# Editing a minibinder against a clostridial VTC domain

The target is a VTC domain-containing protein from Clostridia, possibly one domain of a longer chain. Its site spans strands, helices and loops, mixing aromatic and aliphatic side chains with charged ones. The binder is a helical miniprotein of 64 residues. All structures and binding effects here are computed, not measured.

Target sequence: MKIREDGRNKYYGTFRNEWKYYISLWECQALRERFSNMMELDPHAQNGIYMIRSLYFDDYWNSAYNEKMAGVDFRKKYRIRIYNCQDSHIKLERKIKLSNYIHKDSASITRQEFDWITEGRYDFLLRHKNRLCQEFYYECMANALRPKVIVDYDREPFILKEGDVRITFDSNVRAAVPDADFFDPDLPSYEVVPFGKTVMEVKFTEFLPQFIRDILPPDGDEFSAISKYTMCYERLYHRTDALFMISRSDKTW

Starting binder: MRAEEVLEAVIEMAGGDEERLGMLLQLMAFIYRKRAESAEEYVRHHGLSPETVDRIRELVRRLR

Structure prediction before any mutation:
């Protein structure tokens, strides 16, 4: 059980719970109606929806991808995230999952700093005041952490202060090549989620109220089974990796 | 399960300090992935005690 019988987060104050559901369009519409009657839209979501773009990174061994596919209980991944294709709030994030609990660190970076990263110019990271940037430097230098895939989706967020709950519907999940123009709203992309499917995420730090637990879909959904990163990774690289058996000498990049 | 036992142990080692927890988890990740050079640099950079490092190595062994 990932939470206590009373709905409280077992490790409150240290980790958060994240549950993921793969739902049909019809399930999404029904749940949206119920949540809109008992939760608030996130005030940062103009018209109720905003676009998330994430540049995911992986190391020389594709450790984040391979660990997720192996189903291990201890995983780490890095991404740089923007909202609505704007460069005003660019966040470098490290997400560590241990068991079903999430620890997340983040640092704000500038557009120039982002451009340096994509150009392979990492020295500024070591001198950055934020510790996460310094750690990211070591990953880039020692373990060849590099851009792997752009992941885009449209998020409709609901919040409830009771229990510190956030529920989101993430639709139109799509993959783009990592060297695409990250701030171009029209960059070429490829759908990765079956037609009419939406990813619902349920996140809370304190507790999950019973009235929410009562309306969530029945079990049968595995919380760790859904990964936007691995779906987008497979969309881009599956055919190439299967066809040509990439040389090890080409992997130093 | 072993992952929850490791989680409880690393939380205890952090003593309620979120920054220290993140630091210990990162060291665990370097060791888990067998990135010895990164782990050694990280230990040196943050001045982590040999006792802390030995405990983290043990916790990583439990995850495998």
């Amino acid at each position: 059980m990932k939470i206590r019988e009373d709905g409280r987060n077992k490790y409150y104050g240290t980790f958060r719970n994240e549950w993921k559901y793969y739902i049909s369009l019809w399930e999404c519409q029904a749940l949206r109606e119920r949540f809109s009657n008992m939760m608030e839209l996130d005030p940062h979501a103009q018209n109720g929806i905003y676009m998330i773009r994430s540049l995911y990174f992986d190391d020389y061994w594709n450790s984040a991808y391979n660990e997720k596919m192996a189903g291990v209980d201890f995983r780490k991944k890095y991404r740089i995230r923007i909202y609505n294709c704007q460069d005003s709030h660019i966040k470098l994030e490290r997400k560590i999952k241990l068991s079903n609990y999430i620890h997340k660190d983040s640092a704000s970076i500038t557009r120039q700093e982002f451009d340096w990263i994509t150009e392979g110019r990492y020295d500024f990271l070591l001198r950055h005041k934020n510790r996460l940037c310094q750690e990211f430097y070591y990953e880039c230098m020692a373990n060849a952490l590099r851009p792997k895939v752009i992941v885009d989706y449209d998020r409709e967020p609901f919040i409830l202060k009771e229990g510190d709950v956030r529920i989101t519907f993430d639709s139109n999940v799509r993959a783009a090549v990592p060297d695409a123009d990250f701030f171009d709203p029209d960059l070429p992309s490829y759908e990765v989620v079956p037609f009419g499917k939406t990813v619902m995420e349920v996140k809370f730090t304190e507790f999950l109220p019973q009235f929410i637990r009562d309306i969530l879909p029945p079990d049968g959904d595995e919380f760790s089974a859904i990964s936007k990163y691995t779906m987008c990774y497979e969309r881009l690289y599956h055919r190439t990796d299967a066809l040509f058996m990439i040389s090890r000498s080409d992997k130093t990049w | 399960m072993r992952a929850e036992e490791v989680l409880e142990a690393v939380i205890e080692m952090a003593g309620g300090d979120e920054e220290r927890l993140g630091m210990l988890l990162q060291l665990m990740a370097f060791i888990y992935r067998k990135r010895a050079e990164s782990a050694e640099e990280y230990v040196r950079h943050h001045g982590l005690s040999p006792e802390t490092v030995d405990r983290i190595r043990e916790l990583v062994r439990r995850l495998r």

Each mutant is compared with the baseline, the best design so far.

## E12R/A29L/F30E

The binder's E12 has no steady partner, A29 rests against target F74 and K76, and F30 against target E139. Is E12R/A29L/F30E predicted to bind more strongly?

No, it appears to bind far more weakly, and no reliable pose emerges. A glutamate near target E139 may be repelled, but the edits cannot be judged separately.

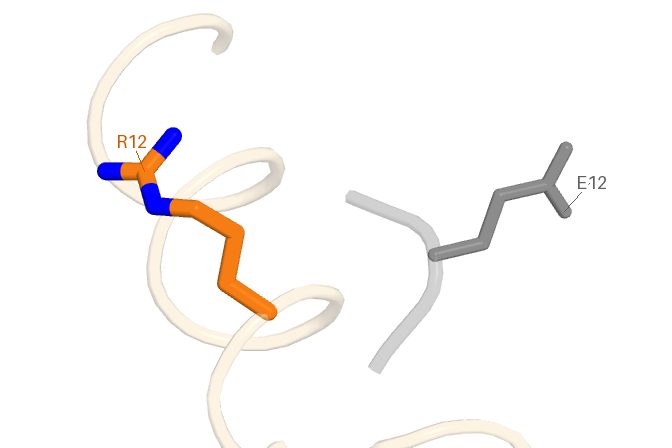
E12R overlaid on the baseline pose, with the old side chain gray and the new one orange; target residues, blue in close-ups, are too distant to appear. Dashes in these pictures mark polar contacts in a single prediction; the text follows the consensus of the predictions, so the two can differ.

## E4A/L25A/F30D

The binder's E4 pairs with target K10, L25 nestles against target F15, I96 and H103, and F30 meets target E139. True or false: E4A/L25A/F30D strengthens binding.

False; predicted binding gets much weaker, again without a trustworthy pose. Losing a salt bridge, shrinking a hydrophobic side chain and placing an acid near E139 could each contribute.

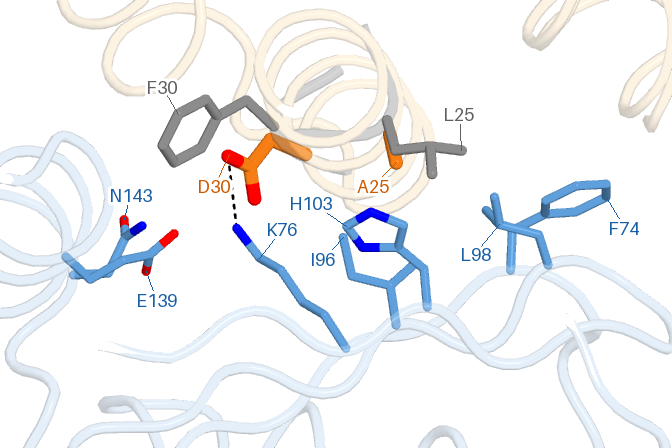
L25A and F30D with target F74, I96, H103 and E139.

## Q26N

The binder's Q26 hydrogen-bonds to target K76 and Y78 and touches E135. Is Q26N worth making?

Probably, yes. A gain in binding is predicted, and this mutant becomes the baseline. N26 keeps the bond to K76 and leans against target R94. Binder H46 gains a hydrogen bond to target E135, while binder R35 and H45 lose their links to target N143 and Q134. The shorter amide may fit this polar patch more easily.

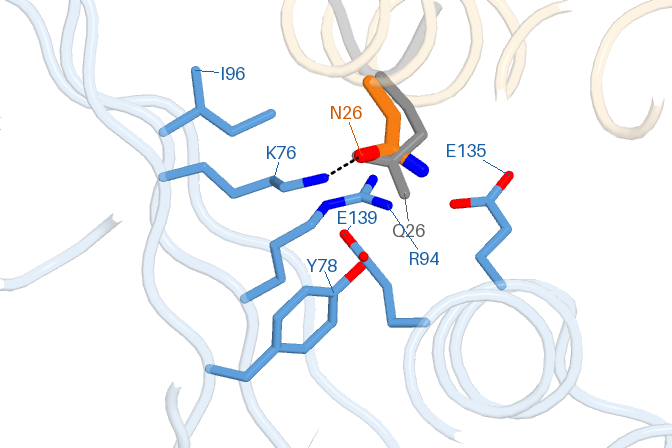
Q26N with target K76, Y78, R94 and E135.

## M23I

The binder's M23 only grazes target E135. If we swap in M23I, does the binder hold on any differently?

Not really; the prediction is about the same, and the baseline stays. I23 reaches target R131, but a hydrophobic side chain probably gains little between charged neighbours.

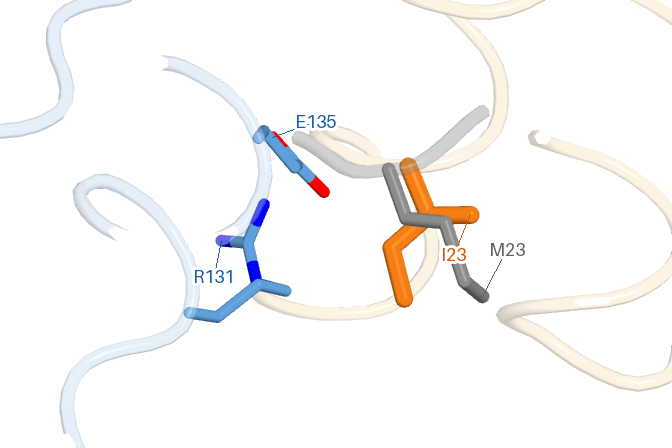
M23I with target R131 and E135.

## A3F/E19D/R33Y

The binder's A3 brushes target L98 and S99, and E19 forms a salt bridge with target R131. Binder R33 pairs with target D59 and E67, touches S63 and bonds to the backbone of K76, despite that lysine's positive charge. Weaker or stronger: A3F/E19D/R33Y?

Much weaker, by prediction. F3 meets L98, D19 merely touches R131, and Y33 lies against E67 and bonds to the backbone of target F74. The salt bridges from both 19 and 33 are gone, a likely cause of the drop.

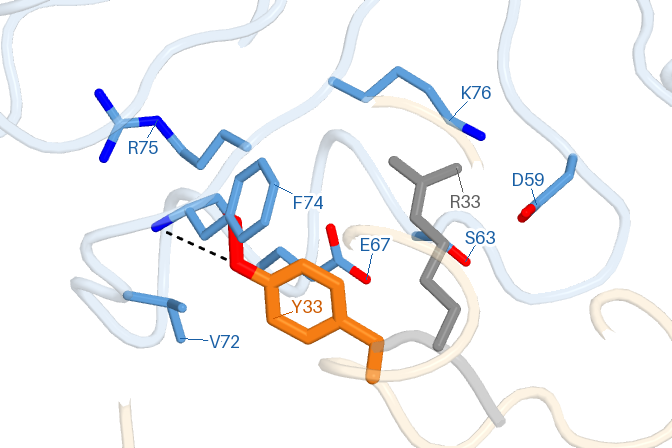
R33Y with target D59, S63, E67, F74 and K76.

## R33D/R35K/H46N

The binder's R33 bridges target D59 and E67, and R35 lies against target W61 and bonds to S63. Binder H46 touches target R131 and bonds to E135. Is R33D/R35K/H46N predicted to bind more strongly?

No, it appears far weaker. K35 keeps W61 and pairs with D59, and N46 bonds to R131, but D33 now sits near the like-charged E67. Turning attraction into repulsion there is the likeliest explanation, though it is not tested alone.

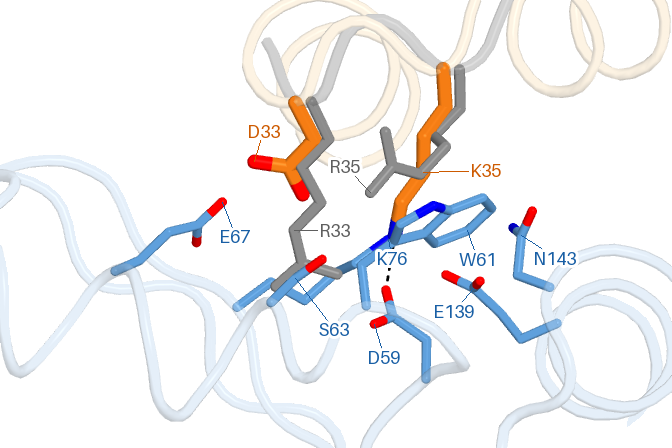
R33D and R35K with target D59, W61, S63 and E67.

## F30Y

The binder's F30 rests against target E139. True or false: F30Y strengthens binding.

False; predicted binding is essentially unchanged, so F30 stays. Y30 adds a hydrogen bond to E139 and contact with target Y138. The bond may only repay the cost of removing water from both partners.

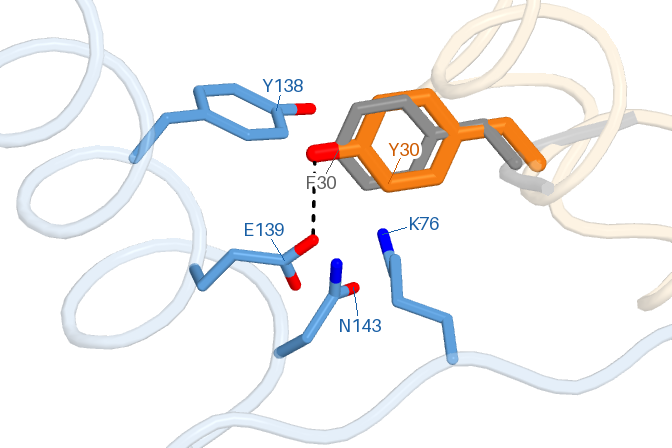
F30Y with target Y138 and E139.

## G22R/N26R/R35Y

The binder's G22 bonds through its backbone to target R94, and N26 contacts target K76 and R94. Binder R35 meets target W61 and S63. Is G22R/N26R/R35Y worth making?

Probably not; binding is predicted to fall sharply, and the pose is uncertain. Arginines at 22 and 26 would bring bulk and positive charge to an already basic patch, although R35Y may also contribute.

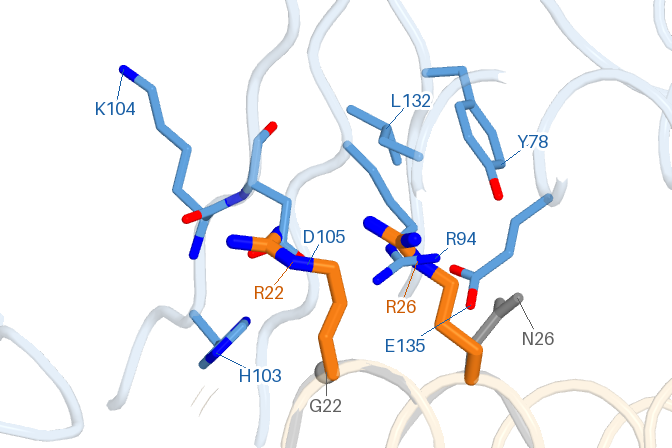
G22R and N26R overlaid on the baseline pose, near target Y78, R94, H103 and E135.

## M23T/A29L/H46F

The binder's M23 skims target E135, A29 touches target F74 and K76, and H46 contacts target R131 and E135. With M23T/A29L/H46F, does the binder hold on any differently?

Yes, it is predicted to hold on better, and all three edits enter the baseline. T23 hydrogen-bonds to E135. L29 extends its reach to target R75 and I96, while F46 spreads across target R131, Q134, E135 and Y138. Binder N26 also bonds to target Y78.

Fuller packing and a well-placed hydroxyl plausibly help, but no edit can claim the gain alone. Since this mutant accommodates A29L, the trouble with E12R/A29L/F30E probably lies in its other edits.

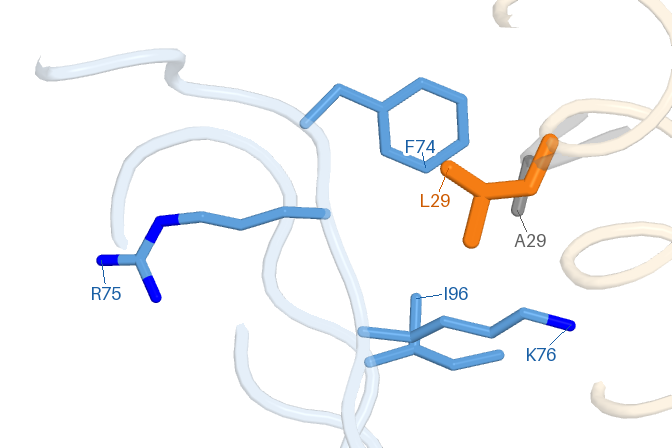
A29L with target F74, R75, K76 and I96.

## E37Y

The binder's E37, in helix 3, has no lasting contact with the target. Weaker or stronger: E37Y?

Weaker, in the prediction, so E37 stays. Y37 finds no partner either, and the contacts do not explain the loss.

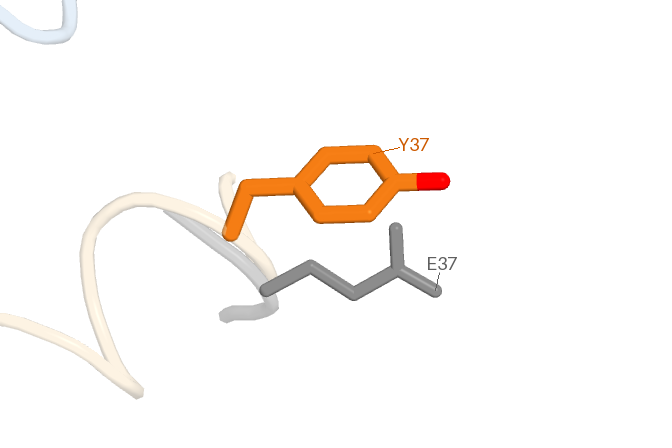
E37Y, with no target residue near enough to draw.

## T23V/Y42L/H45R

The binder's T23 and Y42 both hydrogen-bond to target E135, and Y42 also touches target Y138. Binder H45 lies against target L126 and Y138 and bonds to Q134. Is T23V/Y42L/H45R predicted to bind more strongly?

No, it appears to bind more weakly. V23 touches R131 and E135 without a hydrogen bond, L42 loses steady contact, and R45 only skims target Y138, A142 and N143. Removing the hydroxyls and rings probably loosens the grip on this target helix.

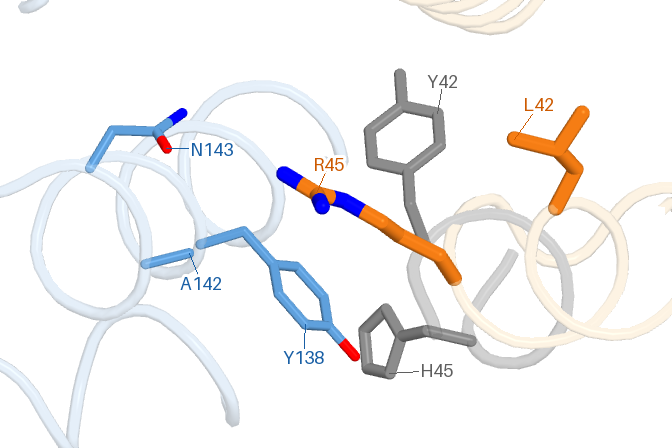
Y42L and H45R near target Y138, A142 and N143, with the old binder overlaid on the new pose.

## L25Y

In the baseline, the binder's L25 sits against target H103. True or false: L25Y strengthens binding.

False; predicted binding gets much weaker. Y25 instead meets target F74 and I96 and bonds to the backbones of R75 and K97. Binder L7 loses target Y101, and binder L29 loses R75. Despite its new bonds, the larger ring may disturb the surrounding fit.

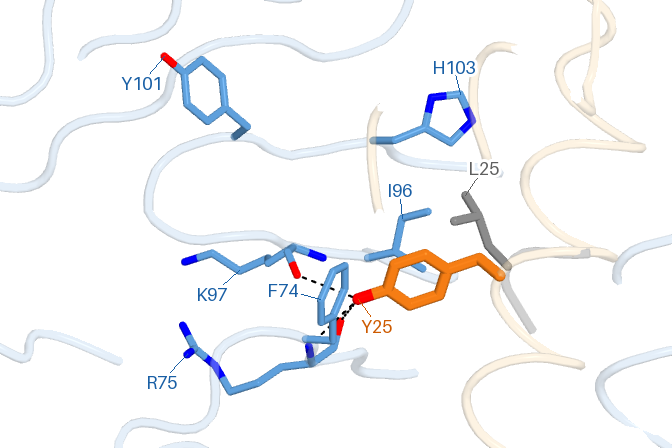
L25Y with target F74, R75, I96, K97 and H103.

## E19K/L25Y/L63V

The binder's E19 touches target R131, L25 touches target H103, and L63 rests against target F74 and L98. Is E19K/L25Y/L63V worth making?

Probably not; a large loss of binding is predicted. The binder adopts a different pose, with K19 grazing target N37 and neither Y25 nor V63 in steady contact. L25Y is costly by itself, and a lysine facing R131 may add repulsion.

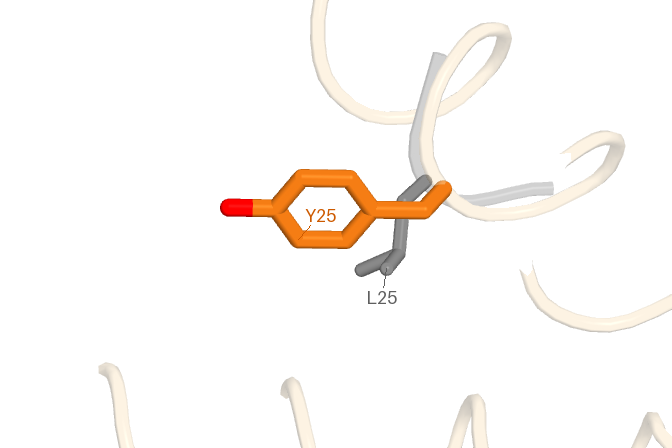
L25Y with the old binder overlaid on the new pose, and no target residue near enough to draw.

## L29F

The binder's L29 fits against target F74, R75, K76 and I96. If we swap in L29F, does the binder hold on any differently?

Not really; predicted binding is comparable, and L29 stays. F29 touches the same residues, while binder F30 loses target E139. This spot seems to accept either hydrophobic shape without rewarding extra bulk.

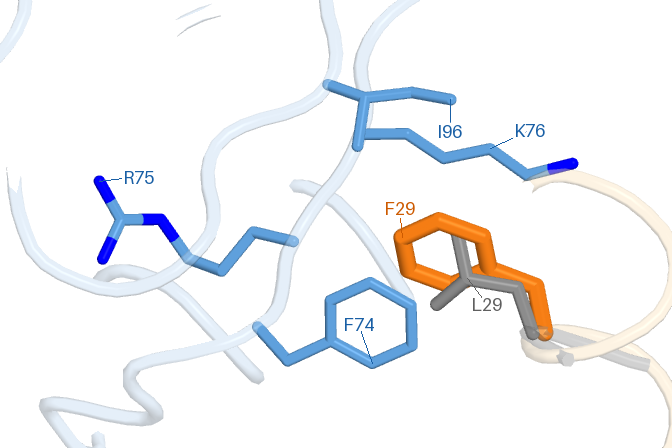
L29F with target F74, R75, K76 and I96.

## L7Q/L29Q/R35M

The binder's L7 sits among target Y11, F15, L98 and Y101, and L29 covers target F74, R75, K76 and I96. Binder R35 pairs with target D59, bonds to S63 and touches W61. Weaker or stronger: L7Q/L29Q/R35M?

Weaker, as modelled. Q7 bonds to target N100 and the L98 backbone but loses Y11 and F15. Q29 bonds to the F74 backbone but loses I96. M35 touches W61 and target N143, without arginine's polar links. The new hydrogen bonds apparently cannot repay the lost packing and salt bridge.

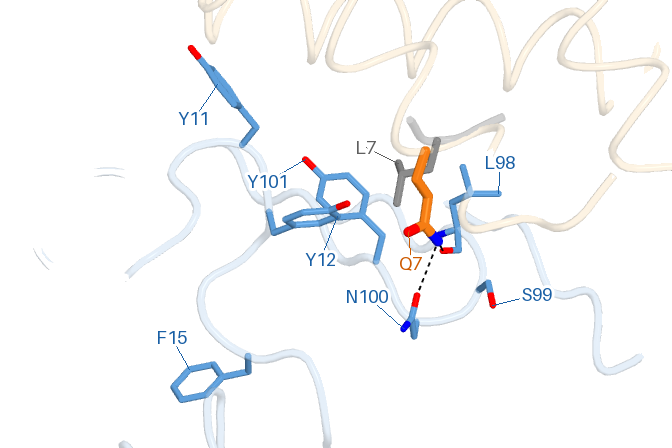
L7Q with target Y11, F15, L98, N100 and Y101.

## What the target wants

The best design is M23T/Q26N/A29L/H46F, which has a confidently modelled interface and is predicted to bind better than the start.

Final binder: MRAEEVLEAVIEMAGGDEERLGTLLNLMLFIYRKRAESAEEYVRHFGLSPETVDRIRELVRRLR

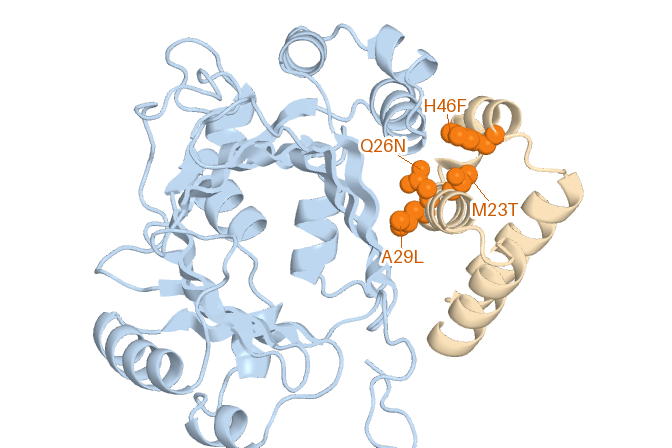
The final complex, with the target pale blue, the binder pale orange and the changed side chains as orange spheres.

The predictions favor hydrophobic side chains against the target's strands and neighbouring loops: leucine at binder positions 7, 25 and 63, and leucine or phenylalanine at 29. They favor a short amide at 26 for target K76 and Y78, and arginines at 33 and 35 for the acidic patch around target D59 and E67. Along the target helix from R131 to E139, they favor binder T23 and Y42 as hydrogen-bond donors, with rings at 30, 45 and 46.

They argue against tyrosine at binder position 25 or 37. Less certainly, because those edits come in groups, they disfavor acids at 30 or 33, positive charges at 19, 22 or 26, and glutamine in place of the packing leucines.